# Side-chain swaps in a minibinder against a LUD domain-containing protein

Target, a LUD domain-containing protein from Bacteria candidate phyla (possibly one domain of it): MNGASRTLEEIGFVEYFKESRHHWNNLHKIILEEKDPEKQSQLRKQSALSDYYLGSAHALSETGELVIASNSGSQLPHLAFTSPNIILVVGAQKITSTLEEAIQRLKEYVFPLEDARMKSVGMGGSFISKLLILNHEPSFMGRKVHILLVKEKLGF

Starting binder, 84 residues: MSKEELKELFGYPDDEFFEFVEEIEKKLRKLAKKRGKDLLFFHAPANDYGVELYLKAIKELKKRGIEITDDNVNKKVKKYLKNQ

Structure prediction before any mutation:
Amino acid sequence: MNGASRTLEEIGFVEYFKESRHHWNNLHKIILEEKDPEKQSQLRKQSALSDYYLGSAHALSETGELVIASNSGSQLPHLAFTSPNIILVVGAQKITSTLEEAIQRLKEYVFPLEDARMKSVGMGGSFISKLLILNHEPSFMGRKVHILLVKEKLGF
Amino acid sequence: MSKEELKELFGYPDDEFFEFVEEIEKKLRKLAKKRGKDLLFFHAPANDYGVELYLKAIKELKKRGIEITDDNVNKKVKKYLKNQ
Repeated sequence: MNGASRTLEEIGFVEYFKESRHHWNNLHKIILEEKDPEKQSQLRKQSALSDYYLGSAHALSETGELVIASNSGSQLPHLAFTSPNIILVVGAQKITSTLEEAIQRLKEYVFPLEDARMKSVGMGGSFISKLLILNHEPSFMGRKVHILLVKEKLGF
Repeated sequence: MSKEELKELFGYPDDEFFEFVEEIEKKLRKLAKKRGKDLLFFHAPANDYGVELYLKAIKELKKRGIEITDDNVNKKVKKYLKNQ
């Protein structure tokens, strides 16, 4: 990825995102370790207010599919299931007309970056190990998914 | 769209959730100003096809040559929601 690529990356969002994510997910471990069923239930209710996942997506189709690639997969359980409150900051340049184009964007964008990084440390090439597609989140599941779409205004 | 309108239209009763979203927006604006950039935000819930309605609104406004602004997009989304 070159330094001229993305507004969100240029403003330091990646570092802010990493710090905020660790802070917001700490309560999940406390809940799992609580042995009193009533206290655990109260912690789960309170955690829904403070257990947030802050991230982005690699592409967003015009039909609403969110596409996220990962090698380790460490963020995918949060996105797919474990986090009750999800906020995704997505740049408008990541919007594609179709799901097929969203997947192609990952191949054109994510794979070359990972491949170059692996080669720079003397490893072979790389690929996208895991792909998550979220079609939509039904409200009755009790999970909130909010997309903050971001576009740069014309500067003066 | 105001947080009151988002709660009414999309069923988000949690004020603390939207306060976090607003704090993220504020921080992103601050980071962008350090780089001489100004940002436009759209609050698009992904629950129950909310984000799809926003993307549809933007696409239709572009097709008609109408300026993409918060007001124009939100008016179009509200119209879609009334028709469902």

The binder's strand paired with the target strand around Ile147 to Lys151. Its second helix covered a hydrophobic surface including target Phe13, Ile87 and Val89, its third helix lay against target Leu60 and Ile95, and the loop after its strand met target Glu137 to Val145. All structures and binding effects here were predicted, not measured, and may be mistaken.

## Variant 1: Phe41Met, Leu55Lys, Lys59Arg

Methionine in place of binder Phe41, lysine in place of Leu55 and arginine in place of Lys59 were predicted to diminish binding sharply. Lys55 took over residue 59's salt bridge to target Glu62 but gave up packing on target Leu60 and Ile95, while Met41 lost target Val150. The salt bridge probably could not replace hydrophobic cover. The starting design was kept.

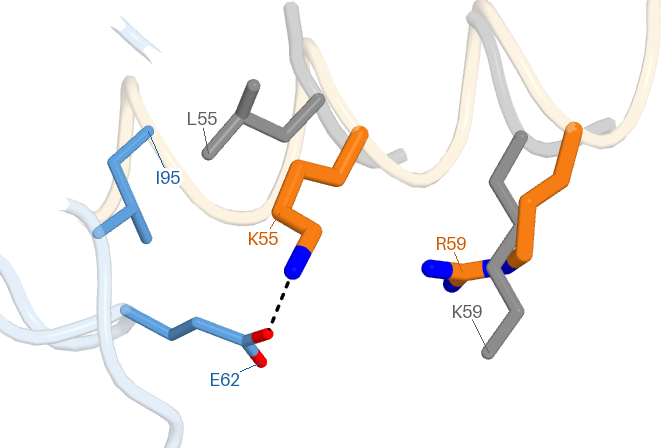
Leu55Lys and Lys59Arg near target Glu62 and Ile95, with the old binder overlaid on the new pose (old side chains gray, new orange, target blue). Only one of the repeated predictions is pictured each time, with dashes for its possible hydrogen bonds; the description keeps to bonds found in a majority of the models.

## Variant 2: Leu28Ser, Ala46Val

With serine in place of binder Leu28 and valine in place of Ala46, predicted affinity decreased. Leucine had rested on target Phe13 and Val89, whereas the small, polar serine only grazed the surface. Val46 retained alanine's contacts, making position 28 the likelier cause.

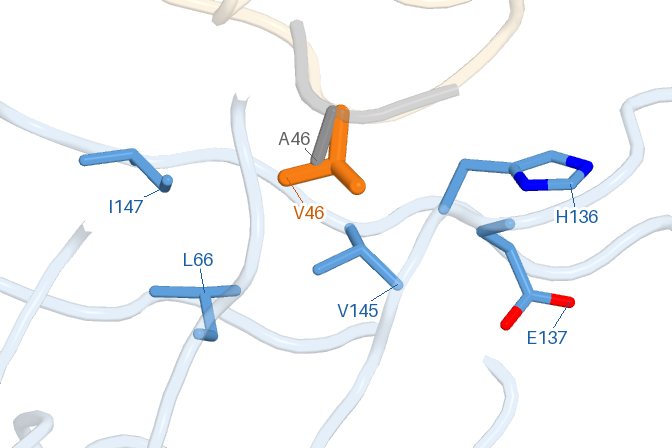
Ala46Val beside target Val145 and Ile147.

## Variant 3: Leu40Val, Asp48Gln

Valine in place of binder Leu40 and glutamine in place of Asp48 were predicted to destabilize the complex. Val40 kept its backbone hydrogen bond to target Lys151 but no longer packed against that residue or target Lys153. Gln48 lost aspartate's hydrogen bonds to target Glu137 and Ser139.

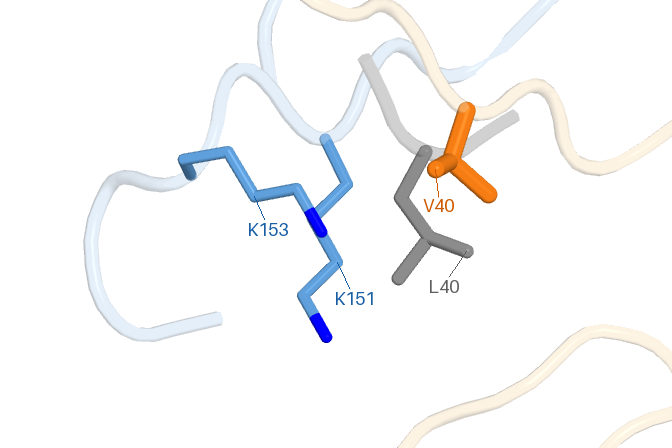
Leu40Val beside target Lys151 and Lys153.

## Variant 4: Leu31Glu, Lys37His, Pro45Thr

Glutamate in place of binder Leu31, histidine in place of Lys37 and threonine in place of Pro45 were predicted to boost binding. Thr45 hydrogen-bonded to the backbone of target Val145, which proline had only brushed. His37 traded salt bridges with target Glu10 and Glu152 for a hydrogen bond to the latter. Glu31 shifted from target Ile11 to Thr7, near the like-charged Glu10. No swap could be credited alone, and together they became the best design so far.

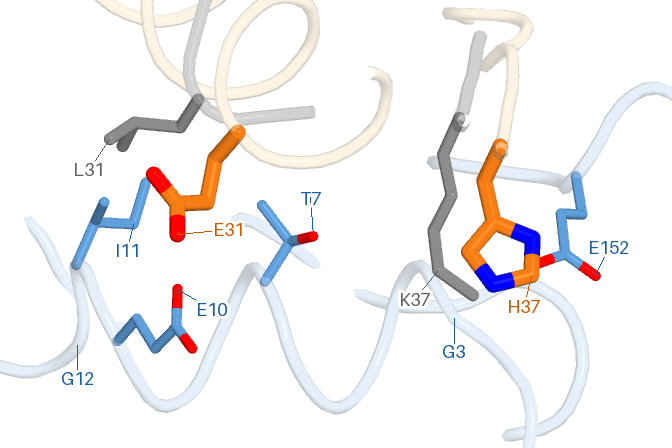
Lys37His and Leu31Glu near target Thr7, Glu10, Ile11 and Glu152.

## Variant 5: Glu16Leu, Leu28Met, His43Tyr

Predicted affinity decreased steeply with leucine in place of binder Glu16, methionine in place of Leu28 and tyrosine in place of His43. Leu16 exchanged a salt bridge with target Lys18 for packing on target Tyr52, and Tyr43 lost contact with target His146. Met28 kept target Val89 but moved from Thr7 and Ile11 to Val150. The added hydrophobic contacts apparently did not repay these losses.

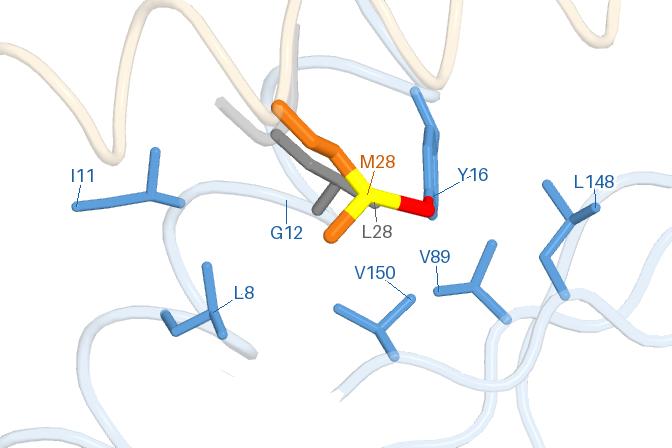
Leu28Met among target Ile11, Val89 and Val150.

## Variant 6: Leu39Phe, Phe42Met, Asp48Arg

Phenylalanine in place of binder Leu39, methionine in place of Phe42 and arginine in place of Asp48 were predicted to destabilize the complex severely. The two strand residues kept their partners, and Phe39 added target Glu152. Arg48, however, had no lasting contact. Since glutamine had also let go of target Ser139, this site probably suited a short hydrogen-bond acceptor.

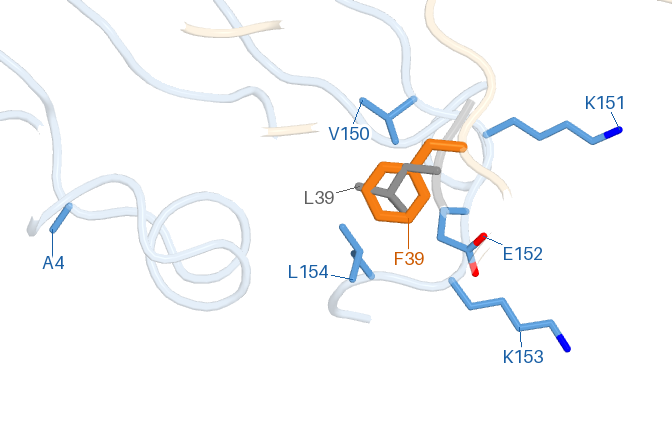
Leu39Phe beside target Val150 and Glu152.

## Variant 7: Tyr54Phe, Leu55Phe

Predicted affinity increased with phenylalanine in place of both binder Tyr54 and Leu55. Their partners were unchanged: target Leu149 for residue 54, and target Leu60, Glu62 and Ile95 for residue 55. A larger ring at 55 may have filled its patch better, although the contacts did not establish this or separate the swaps. Both were carried forward into the new best design so far.

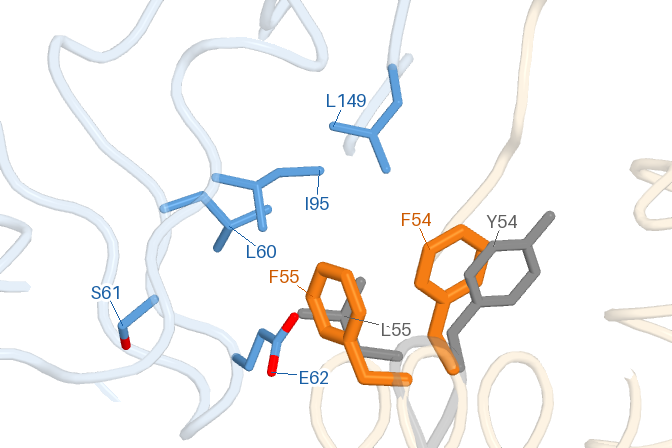
Leu55Phe and Tyr54Phe against target Leu60, Glu62, Ile95 and Leu149.

## Variant 8: Glu52His, Phe54Ile

Histidine in place of binder Glu52 and isoleucine in place of Phe54 were predicted to diminish binding greatly. His52 lost glutamate's hydrogen bond to target His136 and scarcely met target Thr63. Ile54, shorter than the ring it replaced, no longer held target Leu149. Either withdrawal along the third helix could have mattered.

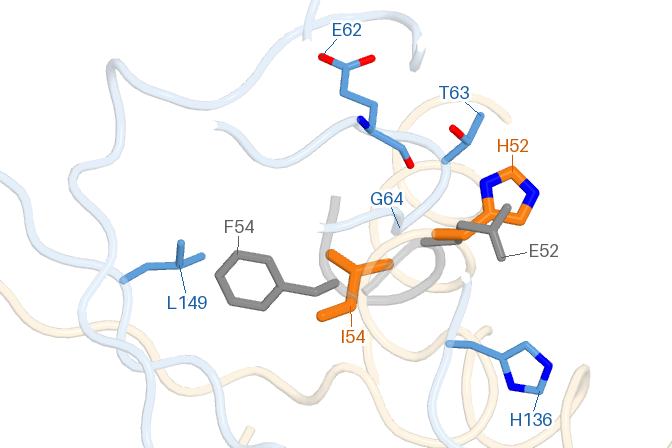
Glu52His and Phe54Ile near target Thr63, His136 and Leu149.

## Variant 9: Ile24Met, Ala32Val, Phe42Leu

Methionine in place of binder Ile24, valine in place of Ala32 and leucine in place of Phe42 left predicted affinity essentially unchanged. Met24 exchanged target Ile87 for Tyr16, Leu42 exchanged target Leu149 for Phe156, and Val32 only skimmed target Ile11. These trades seemed to balance, and none was adopted.

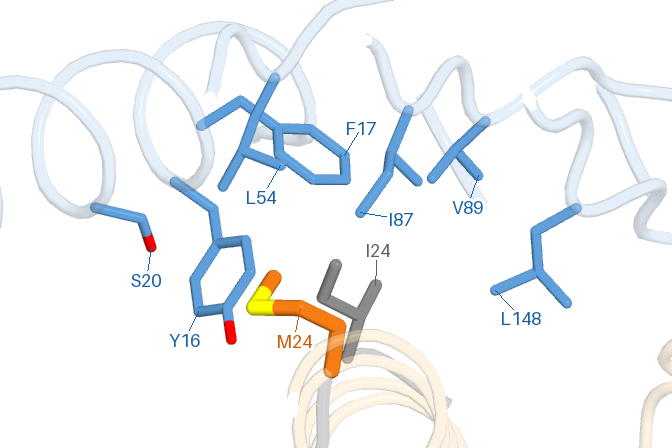
Ile24Met among target Tyr16, Leu54 and Ile87.

## Variant 10: Asn47Ala, Asp48Leu

With alanine in place of binder Asn47 and leucine in place of Asp48, the complex was predicted to be strongly destabilized. Asparagine had hydrogen-bonded to the backbone of target Glu137, Arg143 and Val145, and aspartate to target Glu137 and Ser139. All these bonds disappeared, suggesting that nonpolar side chains could not anchor this loop.

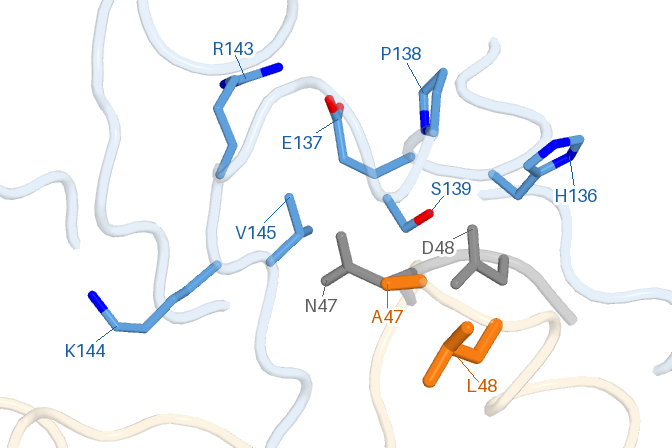
Asp48Leu and Asn47Ala near target Glu137, Ser139, Arg143 and Val145.

## Variant 11: Phe20Leu, Glu23Leu

Leucine in place of both binder Phe20 and Glu23 had little predicted effect on binding. Leu20 still covered target Tyr52 and Ile87, so a ring appeared unnecessary there. Leu23 replaced a hydrogen bond to target His22 with packing on target Phe13. The best design so far stood.

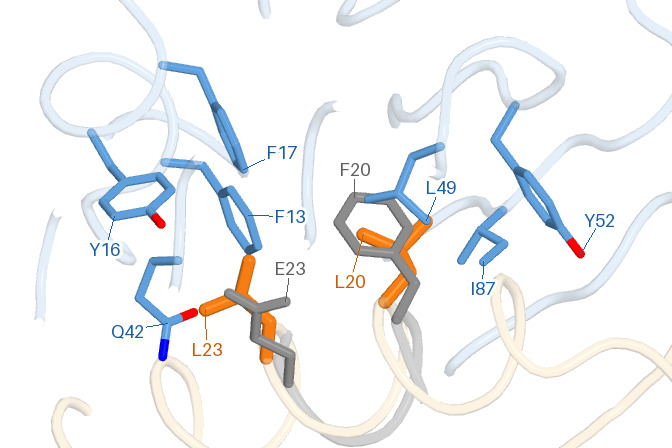
Phe20Leu and Glu23Leu near target Phe13, Tyr52 and Ile87, with the old binder overlaid on the new pose.

## Variant 12: Tyr12Trp, His43Val

Tryptophan in place of binder Tyr12 and valine in place of His43 were predicted to diminish binding. Trp12 gained a hydrogen bond to target His146 but left target Lys144. Val43, like tyrosine earlier, kept target Leu148 while losing both packing and hydrogen bonding with target His146, a plausible contributor to the decline.

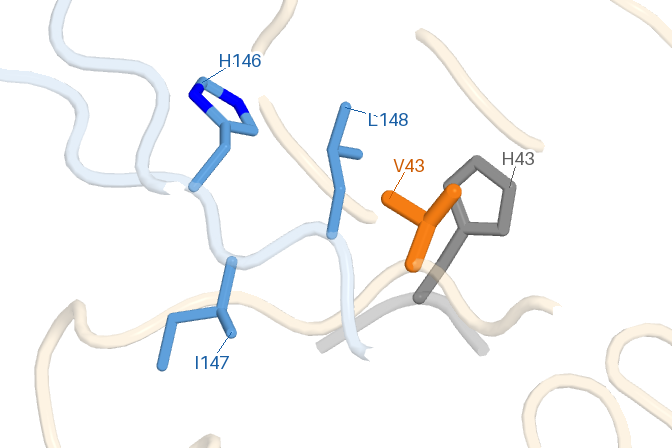
His43Val beside target His146 and Leu148.

## Variant 13: Arg35Lys, Ala46Gly, Tyr49Ile

Predicted affinity held steady with lysine in place of binder Arg35, glycine in place of Ala46 and isoleucine in place of Tyr49. Lys35 and Gly46 preserved their hydrogen bonds to the target backbone. Packing on target Ile11, Val145, Ile147 and His136 was lost at these positions and seemed dispensable. The swaps were not kept.

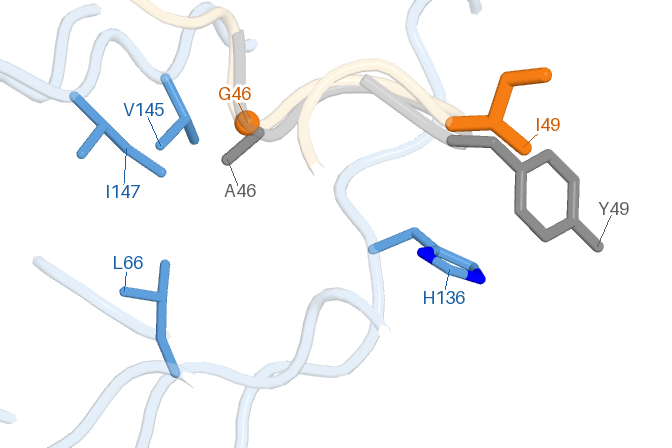
Ala46Gly and Tyr49Ile near target His136, Val145 and Ile147.

## Variant 14: Phe42Leu, Asn47Tyr

Leucine in place of binder Phe42 and tyrosine in place of Asn47 were predicted to destabilize the complex. Leu42 retained its contacts and had been tolerated in variant 9, which pointed to Tyr47. The ring packed widely and still bonded to target Arg143, but lost the hydrogen bonds to target Glu137 and Val145 that asparagine's compact amide had supplied.

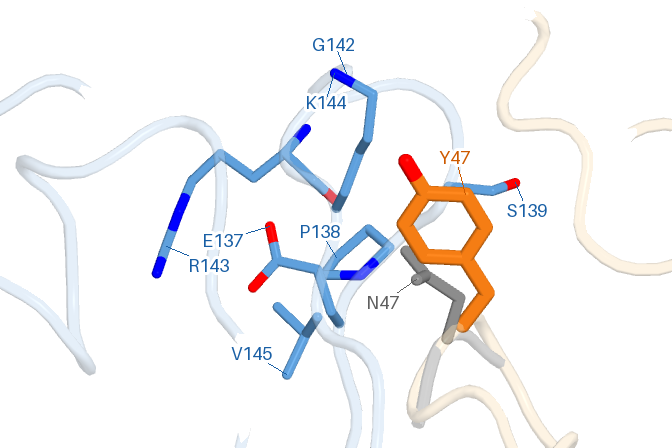
Asn47Tyr among target Glu137, Ser139, Arg143, Lys144 and Val145.

## Variant 15: Leu40Phe, Glu52Gln

Phenylalanine in place of binder Leu40 and glutamine in place of Glu52 were predicted neither to boost nor to diminish binding appreciably. Phe40 kept its strand pairing and spread over target Glu152, Lys153 and Leu154. Gln52 left target His136 and hydrogen-bonded to the backbone of target Thr63. This apparently even exchange was not retained.

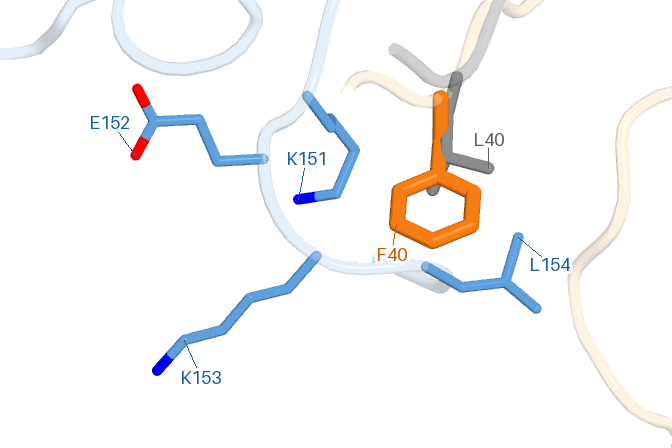
Leu40Phe beside target Lys151 to Leu154.

## Variant 16: Arg35Ile, Leu40Trp, His43Glu

Isoleucine in place of binder Arg35, tryptophan in place of Leu40 and glutamate in place of His43 decreased predicted affinity. Ile35 could not hydrogen-bond to the backbone of target Glu10, as arginine and lysine had. Trp40, like valine before it, lost target Lys153. Glu43 reproduced histidine's contacts, so any cost there was unexplained.

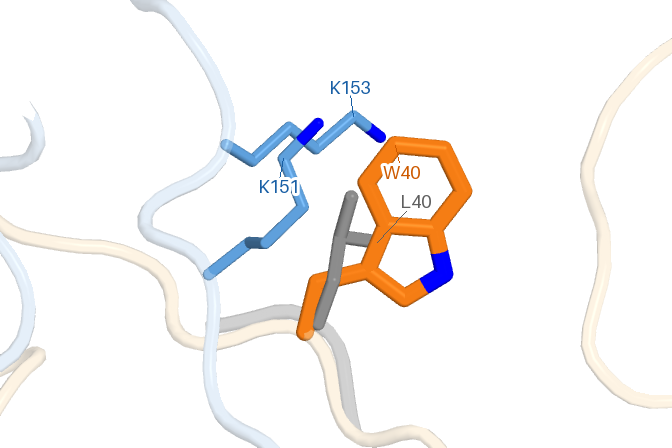
Leu40Trp beside target Lys151 and Lys153.

## Variant 17: Gly11Thr, Asp38Lys, Phe55Val

Binding was predicted to diminish with threonine in place of binder Gly11, lysine in place of Asp38 and valine in place of Phe55. Val55 lost target Leu60 and Ile95, echoing Lys55 and suggesting a need for hydrophobic bulk. Lys38 kept its backbone bond to the like-charged target Lys153 but stopped packing against it. Thr11 made no stable contact.

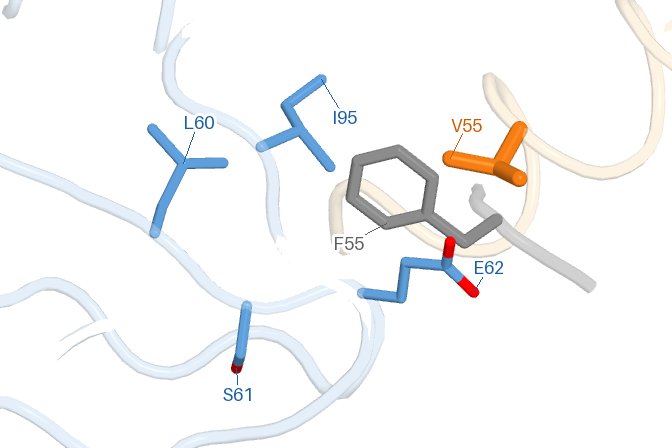
Phe55Val near target Leu60, Glu62 and Ile95.

## Variant 18: Phe42Leu, Ala44Val, Glu52Leu

Leucine in place of binder Phe42, valine in place of Ala44 and leucine in place of Glu52 left the complex's predicted stability about the same. Strand pairing persisted, and Leu52 kept target Thr63 while losing target His136. That hydrogen bond thus again appeared expendable, implicating the lost packing on target Thr63 or Leu149 in variant 8.

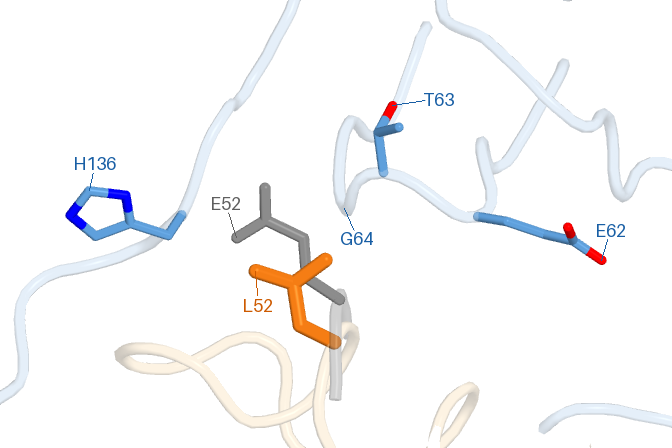
Glu52Leu near target Thr63 and His136.

## Final design

The overall best was variant 7, carrying Glu31, His37, Thr45, Phe54 and Phe55. Its predicted affinity was far higher than that of the starting design, and its interface was modelled with confidence.

Final sequence: MSKEELKELFGYPDDEFFEFVEEIEKKLRKEAKKRGHDLLFFHATANDYGVELFFKAIKELKKRGIEITDDNVNKKVKKYLKNQ

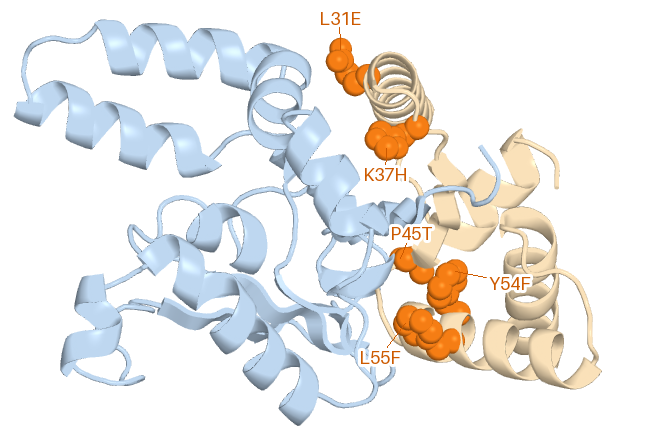
The final complex, with the target pale blue, the binder pale orange and side chains differing from the start as orange spheres.

## What the predictions favored

The modelled interface was built on backbone pairing of binder residues 38 to 46 with the target's strand and adjoining loop. Beside it, the predictions favored short polar side chains at binder Asn47 and Asp48, hydrogen-bonded to target Glu137, Ser139, Arg143 and Val145. Every variant that replaced either with a nonpolar, aromatic or longer residue was predicted to bind less well.

Hydrophobic anchors flanked this core. The favored arrangement had phenylalanine at binder 54 against target Leu149, phenylalanine at 55 over target Leu60 and Ile95, and leucine at 28 on target Phe13 and Val89. Binder Phe17, never varied, covered target Tyr52, Ile87 and His146. The predictions also favored histidine at 43 facing target His146, leucine or phenylalanine at 40 reaching target Lys153, and arginine or lysine at 35 bonding to target Glu10.

Binder positions 20, 23, 24, 42, 44, 46, 49 and 52 each accepted some substitution. Because swaps came in groups, these preferences remained inferences, but the predictions argued chiefly against shrinking the hydrophobic anchors, placing charge at 55, or sacrificing the loop's hydrogen bonds for extra packing.